Designing an antibody against a DUF7673 domain protein

The target is a DUF7673 domain-containing protein from Pseudomonadota, possibly one domain of a longer chain.

Target sequence: METTQLEALKRLWVIAQGTSGQCRRVAGFLLCLYNGQRFPFDMTEFRGLDSDIFKDCLQVLILDYNPKKEIHELLNLSSNDFEKLAIDWQIEAKNN

Its site is largely helical and mixes hydrophobic side chains such as Trp13, Val14 and Ile15 with charged ones such as Glu7, Lys10, Arg11 and Asp81. Loop residues, including Gly18, Thr19, Asn76 and Leu77, complete it.

The binder is an antibody Fv, numbered sequentially along each chain.

Starting sequences: VH: EVQLVESGGGLIQPGGSLRLSCAASGLTLSDNFMHWVRQAPGKGLEWVSVLSPSGKTSYADSVKGRFTISRNNSKNTLYLQMNSLRAEDTAIYYCARRYGQILDSWGQGTLVTVSS VL: DIQMTQSPSSVSASVGDRVTITCRASQGLGINLAWYQQKPGKAPQLLIYAASLLYSGVPPRFSGSGSGTDFTLTITSLQPEDFASYYCQQTYSLYPATFGGGTKVEIK

Here is the predicted structure of the unmutated complex.
Amino acid sequence: METTQLEALKRLWVIAQGTSGQCRRVAGFLLCLYNGQRFPFDMTEFRGLDSDIFKDCLQVLILDYNPKKEIHELLNLSSNDFEKLAIDWQIEAKNN
Amino acid sequence: EVQLVESGGGLIQPGGSLRLSCAASGLTLSDNFMHWVRQAPGKGLEWVSVLSPSGKTSYADSVKGRFTISRNNSKNTLYLQMNSLRAEDTAIYYCARRYGQILDSWGQGTLVTVSS
Amino acid sequence: DIQMTQSPSSVSASVGDRVTITCRASQGLGINLAWYQQKPGKAPQLLIYAASLLYSGVPPRFSGSGSGTDFTLTITSLQPEDFASYYCQQTYSLYPATFGGGTKVEIK
């Protein structure tokens, strides 16, 4: 599934590994899709994204609307990789 | 536009010391992960060292204890101090900037030759 | 440390040929893999990141595929300017930044 949505997810994953404020917002978005109960996402965070990054987020929402795989599985990663993402950005799980 | 310009290469005898410089423009070194990568004549790319924005360093085992990566933020210049040089350190040395996960900007390299 | 095994070490091909280069990682990388092209006497240049995404300005005859441990770079119609060495690099961990051994593509 190398669709527009999957390519958007890959771009967002690369951005989430960066160091800027936009990168943190994207990491928060991806963590919410990974586990929204533990990592809630404030939708107004989208206001801090460049428009092409925001459009990628919209494509990923389309992808995740009827998912056949979890977000981390679409990237051929494990839940541990997303747990590390949260640790790296100091994004604390709500139910800790 | 990002530019990276290496200098300080040359011919040196085994056991000698040399300091390479990488002058940066179009980016701020203290905001970026900066790498040294070398390539021996006719060989592949070998990672040498990294300096993080926070100043954390790491080195390939082959150079650990002999090479030191550093920067001068006011001059926006990255350095590689190379001590106890050996013939196997002969290579073109590139500096490179990491953007996200990738080395997106490379200098043109500076040649270091270690021989008697 | 992550080990990267790249094959073949060299290939001779004609203009118009399809060339395939493979890279295998010693542990799963997900999609965290980049490909670089290095022309003789020049610094490496990024071709592909995230296993399959073309870097800006890269011609569409280049494509990347794979995830996990097995990755492929494909040139679908080899051009004279594609005579170069190609390297994969794991981008899973920040350091060490580990490269594959390289593949030299020679145009007949």

All structures and binding outcomes here are predictions from modeling, not measurements. Each variant is built on and compared with the incumbent, the best design so far. The first incumbent is the starting design, which has no reliably modeled binding position.

1. Problem: What happens on changing light-chain leucine 53 to phenylalanine? Solution: Predicted affinity is lower, and the incumbent stays. The aromatic ring adds bulk to CDR-L2, but neither design docks convincingly, so contacts cannot explain the difference.

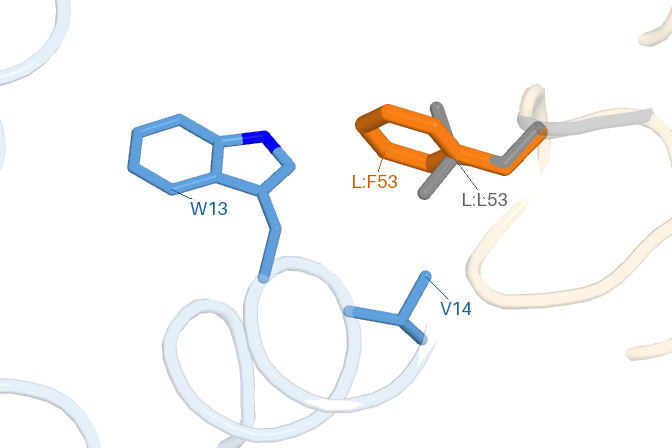
Light-chain leucine 53 to phenylalanine near target Trp13 and Val14, with the old binder overlaid on the new pose; in close-ups, old side chains are gray, new ones orange and target residues blue. The close-ups each come from a single predicted structure, whose polar contacts are dashed; a bond that most other predictions lack is treated as absent in the text.

2. Problem: How does light-chain alanine 50 to glycine fare alongside light-chain serine 52 to lysine? Solution: The pair is predicted to weaken binding and is dropped. CDR-L2 loses a methyl group and gains a positive charge, but the placement remains uncertain and neither substitution can be singled out.

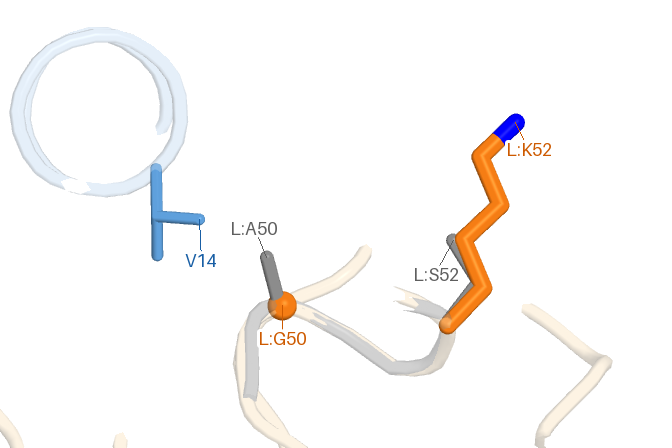
Light-chain alanine 50 to glycine and serine 52 to lysine near target Val14, with the old binder overlaid on the new pose.

3. Problem: What follows from light-chain leucine 94 to lysine? Solution: This is predicted to strengthen binding greatly, and the variant becomes the incumbent. The antibody now has a well-defined position on the target. Yet the new lysine, in CDR-L3, only grazes target Gln17. A flexible, charged side chain may suit this polar spot better than leucine, but so light a contact does not account for the gain.

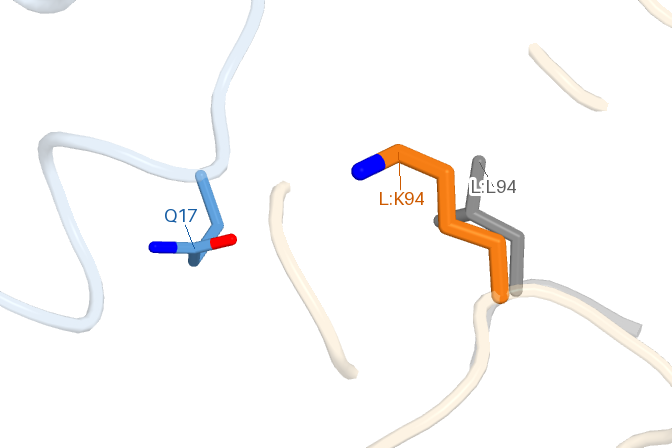
Light-chain leucine 94 to lysine, with target Gln17.

4. Problem: What is the effect of light-chain leucine 53 to lysine with light-chain tyrosine 92 to arginine? Solution: Predicted affinity is far lower, so both are discarded. In the incumbent, Leu53 rests against target Glu7, Lys10 and Arg11, while Tyr92 in CDR-L3 lies against target Leu77 and Asp81 and hydrogen-bonds to the latter. Each new positive charge might have found an acidic partner, but the variant has no dependable pose. Either substitution could be responsible.

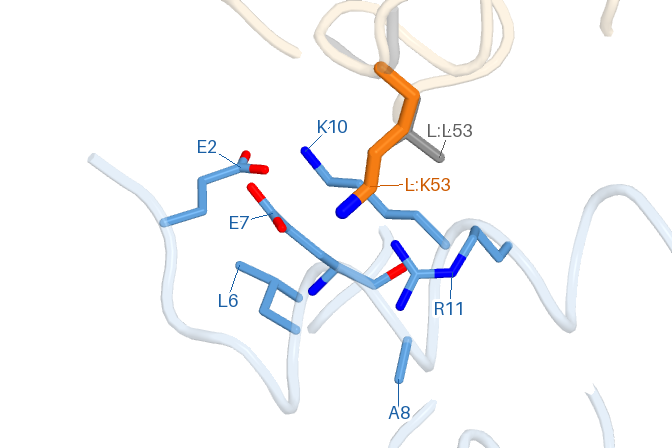
Light-chain leucine 53 to lysine, overlaid on the earlier design's pose, with target residues including Glu7, Lys10 and Arg11.

5. Problem: And light-chain leucine 53 to methionine, by itself? Solution: It is predicted to be strongly deleterious, and Leu53 stays. The docking becomes uncertain even though methionine is also hydrophobic. Since phenylalanine and lysine also appear in poorer variants, leucine's compact, branched shape may be what fits against the hydrocarbon stems of target Glu7, Lys10 and Arg11.

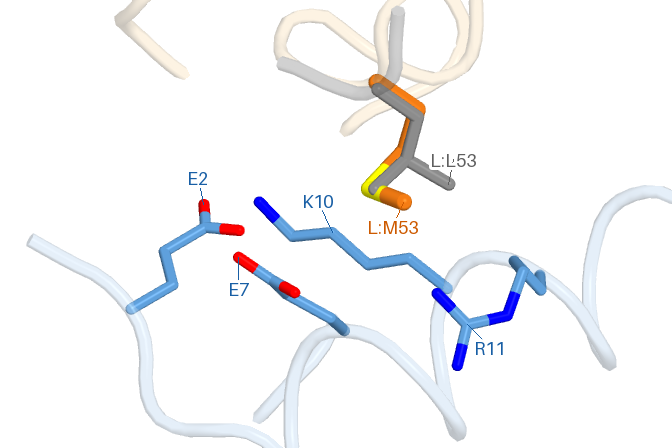
Light-chain leucine 53 to methionine, with target Glu2, Glu7, Lys10 and Arg11.

6. Problem: What comes of pairing light-chain asparagine 32 to glycine with light-chain serine 52 to valine? Solution: The combination is expected to reduce affinity sharply and is set aside. Asn32 in CDR-L1 hydrogen-bonds to target Trp13, and Ser52 in CDR-L2 to target Glu2 and Lys10. Neither replacement has a side chain capable of such bonds, which may be why no clear pose survives. Their separate costs are unknown.

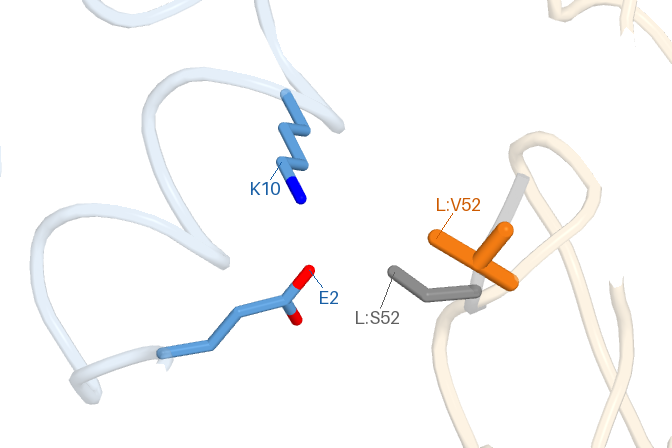
Light-chain serine 52 to valine, with target Glu2 and Lys10.

7. Problem: How does heavy-chain glycine 100 to tyrosine fare with heavy-chain isoleucine 102 to leucine? Solution: The pair is predicted to be beneficial, and both are carried forward. In CDR-H3, Gly100 only brushes target Gln17 and Gly18, whereas Tyr100 settles against target Val14, Ile15, Gly18 and Cys23. Position 102 has no stable target contact before or after. An aromatic ring covering a mostly nonpolar patch is a plausible explanation, though no variant separates the two substitutions.

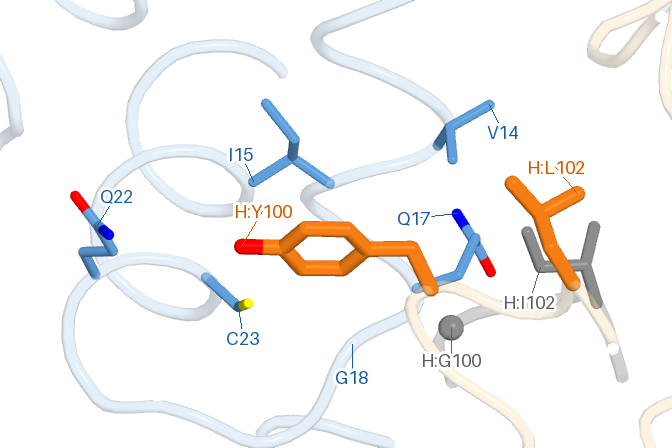
Heavy-chain glycine 100 to tyrosine and isoleucine 102 to leucine, with target residues including Val14, Ile15, Gly18 and Cys23.

8. Problem: What does heavy-chain proline 53 to asparagine do? Solution: It is predicted to be neutral, so the incumbent stands. This CDR-H2 proline has no lasting contact with the target, and asparagine just reaches target Thr19, apparently too lightly to matter.

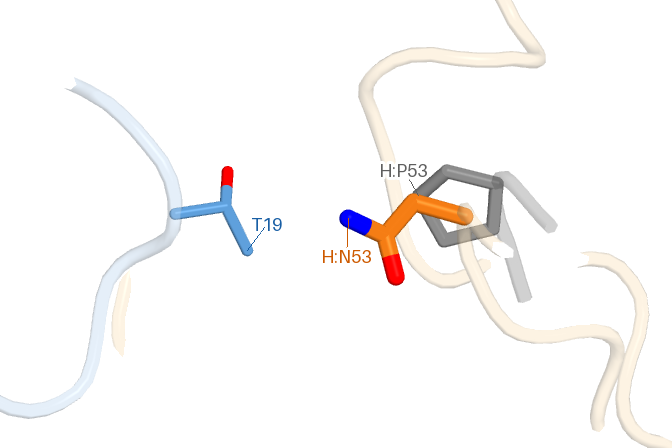
Heavy-chain proline 53 to asparagine, with target Thr19.

9. Problem: What about light-chain tyrosine 49 to tryptophan? Solution: Binding is predicted to weaken greatly, and Tyr49 is retained. This framework tyrosine sits against target Val14. Tryptophan keeps that contact and adds target Arg11, so the contacts alone do not explain the loss. The larger ring may crowd its neighbors.

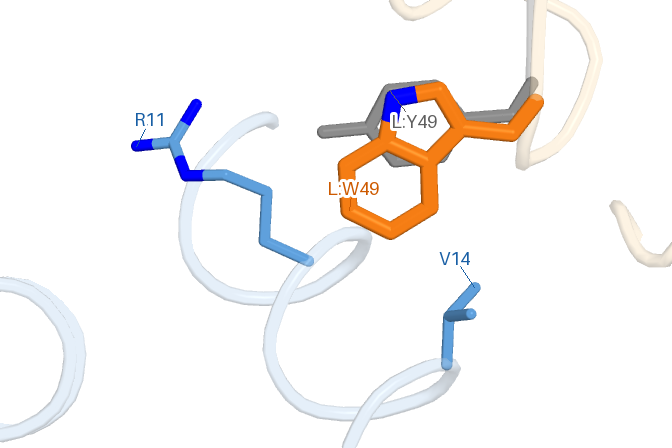
Light-chain tyrosine 49 to tryptophan, with target Arg11 and Val14.

10. Problem: How does light-chain tyrosine 92 to methionine compare? Solution: Predicted affinity falls, and the incumbent remains. Methionine only skims target Leu77 and Asp81, and the hydrogen bond to Asp81 disappears. Tyrosine probably suits this mixed surface because it offers both a ring for packing and a hydroxyl for the carboxylate.

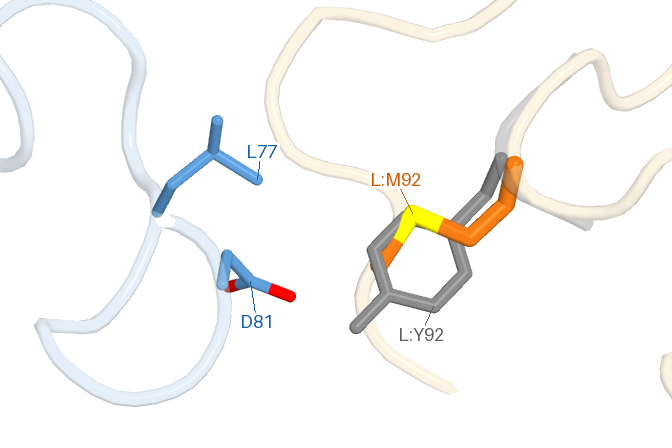
Light-chain tyrosine 92 to methionine, with target Leu77 and Asp81.

11. Problem: What results from heavy-chain aspartate 31 to serine? Solution: Predicted affinity is essentially unchanged, and the substitution is not adopted. Neither residue at this CDR-H1 position consistently touches the target, which likely explains why removing the charge matters so little.

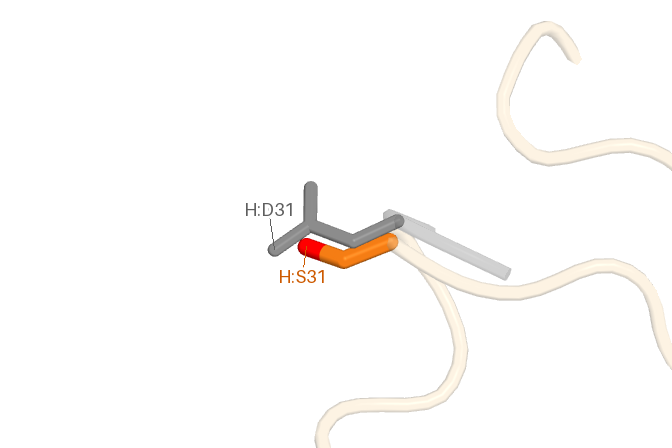
Heavy-chain aspartate 31 to serine, with no target residue near enough to draw.

12. Problem: What happens when light-chain alanine 50 to isoleucine accompanies light-chain lysine 94 to arginine? Solution: Together they are predicted to be highly deleterious, and neither is kept. Ala50 lightly touches target Lys10 and Val14, as Lys94 does target Gln17, but the variant cannot be placed reliably. Isoleucine may be too bulky, or arginine a poor stand-in despite its matching charge; the pair leaves this open.

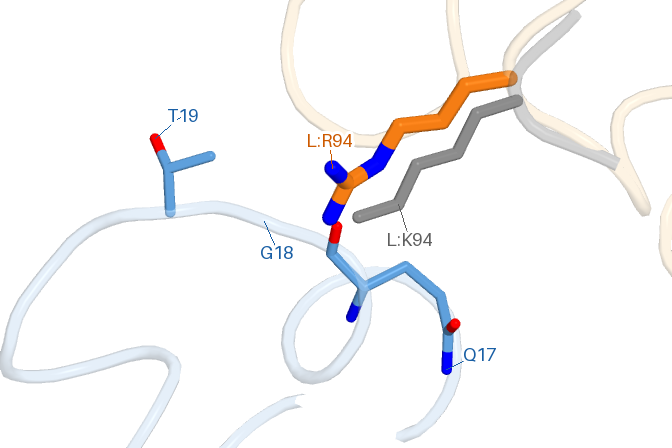
Light-chain lysine 94 to arginine, overlaid on the earlier design's pose, with target Gln17, Gly18 and Thr19.

13. Problem: What is the result of heavy-chain phenylalanine 33 to proline? Solution: Predicted binding is about the same, so Phe33 stays. Proline gives up this CDR-H1 residue's faint contact with target Thr19, suggesting that the contact contributes little in this incumbent.

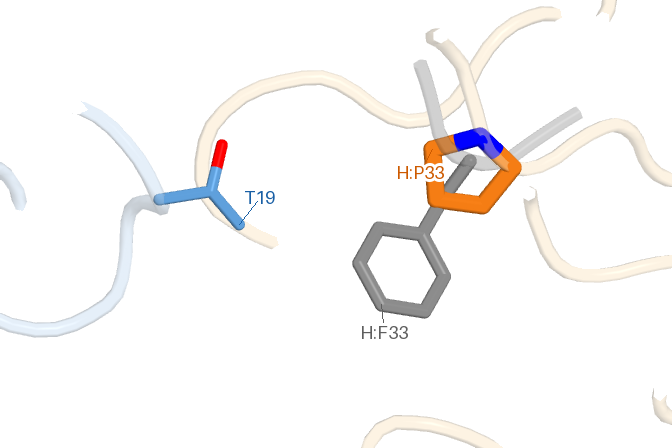
Heavy-chain phenylalanine 33 to proline, with target Thr19.

14. Problem: How does heavy-chain glutamine 101 to tyrosine turn out? Solution: It is expected to reduce affinity and is left behind. Both side chains lie against target Gln17, so the contacts do not reveal why. A large ring may fit this part of CDR-H3 less comfortably than an amide.

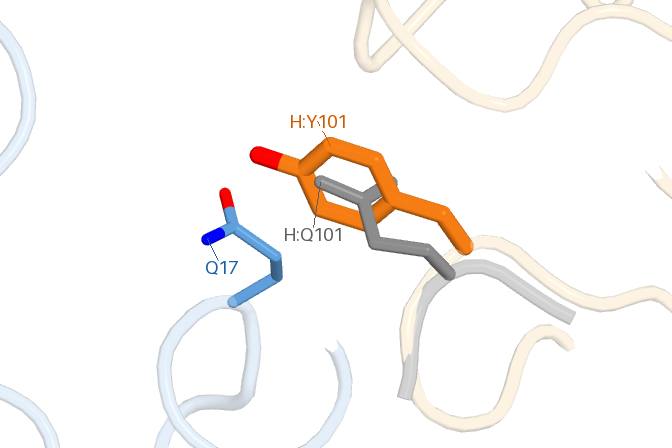
Heavy-chain glutamine 101 to tyrosine, with target Gln17.

15. Problem: What follows from light-chain leucine 29 to phenylalanine? Solution: Predicted affinity drops steeply, and the incumbent holds. Leu29 has only a glancing contact with target Leu77, yet the variant loses its defined pose. The effect may be indirect: this position often supports CDR-L1 from within, and extra bulk could reshape the loop.

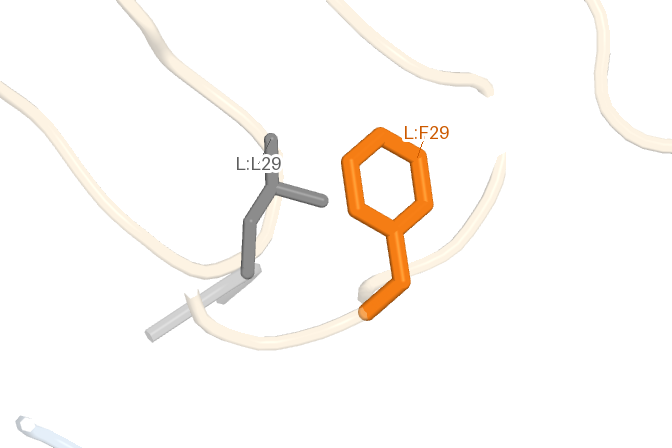
Light-chain leucine 29 to phenylalanine, with no target residue near enough to draw.

16. Problem: What does heavy-chain glutamine 101 to asparagine do? Solution: It is expected to enhance affinity, and this variant becomes the incumbent. Asparagine keeps the contact with target Gln17, and neighboring heavy-chain Leu102 now packs against target Val14. The shorter amide may let CDR-H3 sit closer, which also fits the poorer result with bulky tyrosine.

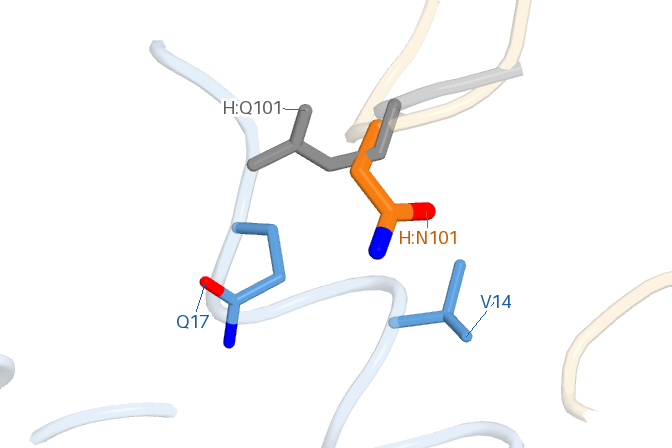
Heavy-chain glutamine 101 to asparagine, with target Val14 and Gln17.

17. Problem: What comes of light-chain alanine 50 to aspartate? Solution: The substitution is predicted to weaken binding severely, and Ala50 stays. Alanine sits at the edge of target Lys10 and Val14; with aspartate, the docking becomes uncertain. Burying a charge beside Val14 may cost more than pairing with Lys10 could return. The glycine and isoleucine variants, though each carries another substitution, are also consistent with a space suited to a methyl group.

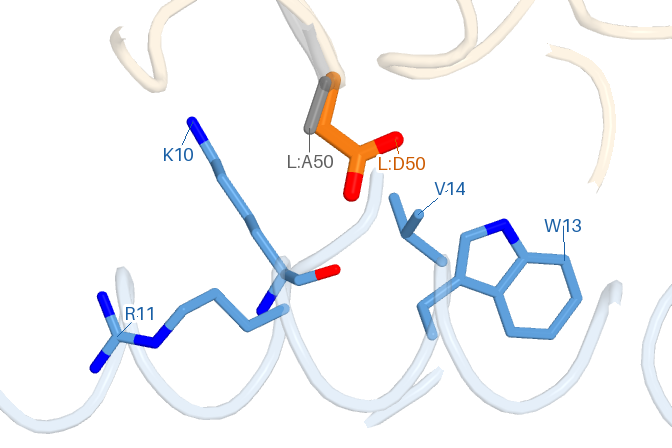
Light-chain alanine 50 to aspartate, overlaid on the earlier design's pose, with target Lys10, Arg11, Trp13 and Val14.

The best design overall is variant 16, with a confidently modeled interface and far higher predicted affinity than the start. It carries light-chain Lys94 and heavy-chain Tyr100, Asn101 and Leu102.

Final sequences: VH: EVQLVESGGGLIQPGGSLRLSCAASGLTLSDNFMHWVRQAPGKGLEWVSVLSPSGKTSYADSVKGRFTISRNNSKNTLYLQMNSLRAEDTAIYYCARRYYNLLDSWGQGTLVTVSS VL: DIQMTQSPSSVSASVGDRVTITCRASQGLGINLAWYQQKPGKAPQLLIYAASLLYSGVPPRFSGSGSGTDFTLTITSLQPEDFASYYCQQTYSKYPATFGGGTKVEIK

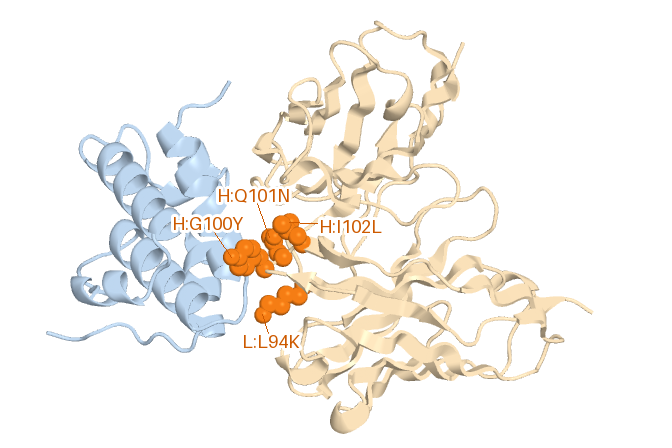
The final complex, with the target pale blue, the binder pale orange and side chains that differ from the start as orange spheres.

For this target, the predictions favor hydrophobic cover around Val14. Heavy-chain Tyr100 spans the patch running to target Ile15, Gly18 and Cys23, while heavy-chain Leu102 and light-chain Tyr49 also meet Val14. Beside target Gln17, they favor a short amide at heavy-chain 101 and lysine at light-chain 94.

Elsewhere on the light chain, they favor leucine at 53 against target Glu7, Lys10 and Arg11, and tyrosine at 92 against target Leu77 and Asp81. The small polar side chains of Asn32 and Ser52 supply hydrogen bonds worth preserving. Light-chain Ile31 packs against target Lys10 and Leu75, with a backbone hydrogen bond to Leu75, and light-chain Ser67 hydrogen-bonds to target Asn76, though neither position is varied.

The predictions disfavor larger rings at light-chain 29 and 49 or heavy-chain 101, a negative charge at light-chain 50, and even seemingly mild replacements of light-chain Leu53. Heavy-chain 31, 33 and 53 tolerate the substitutions tried, although Phe33 does rest against target Thr19 in the final model.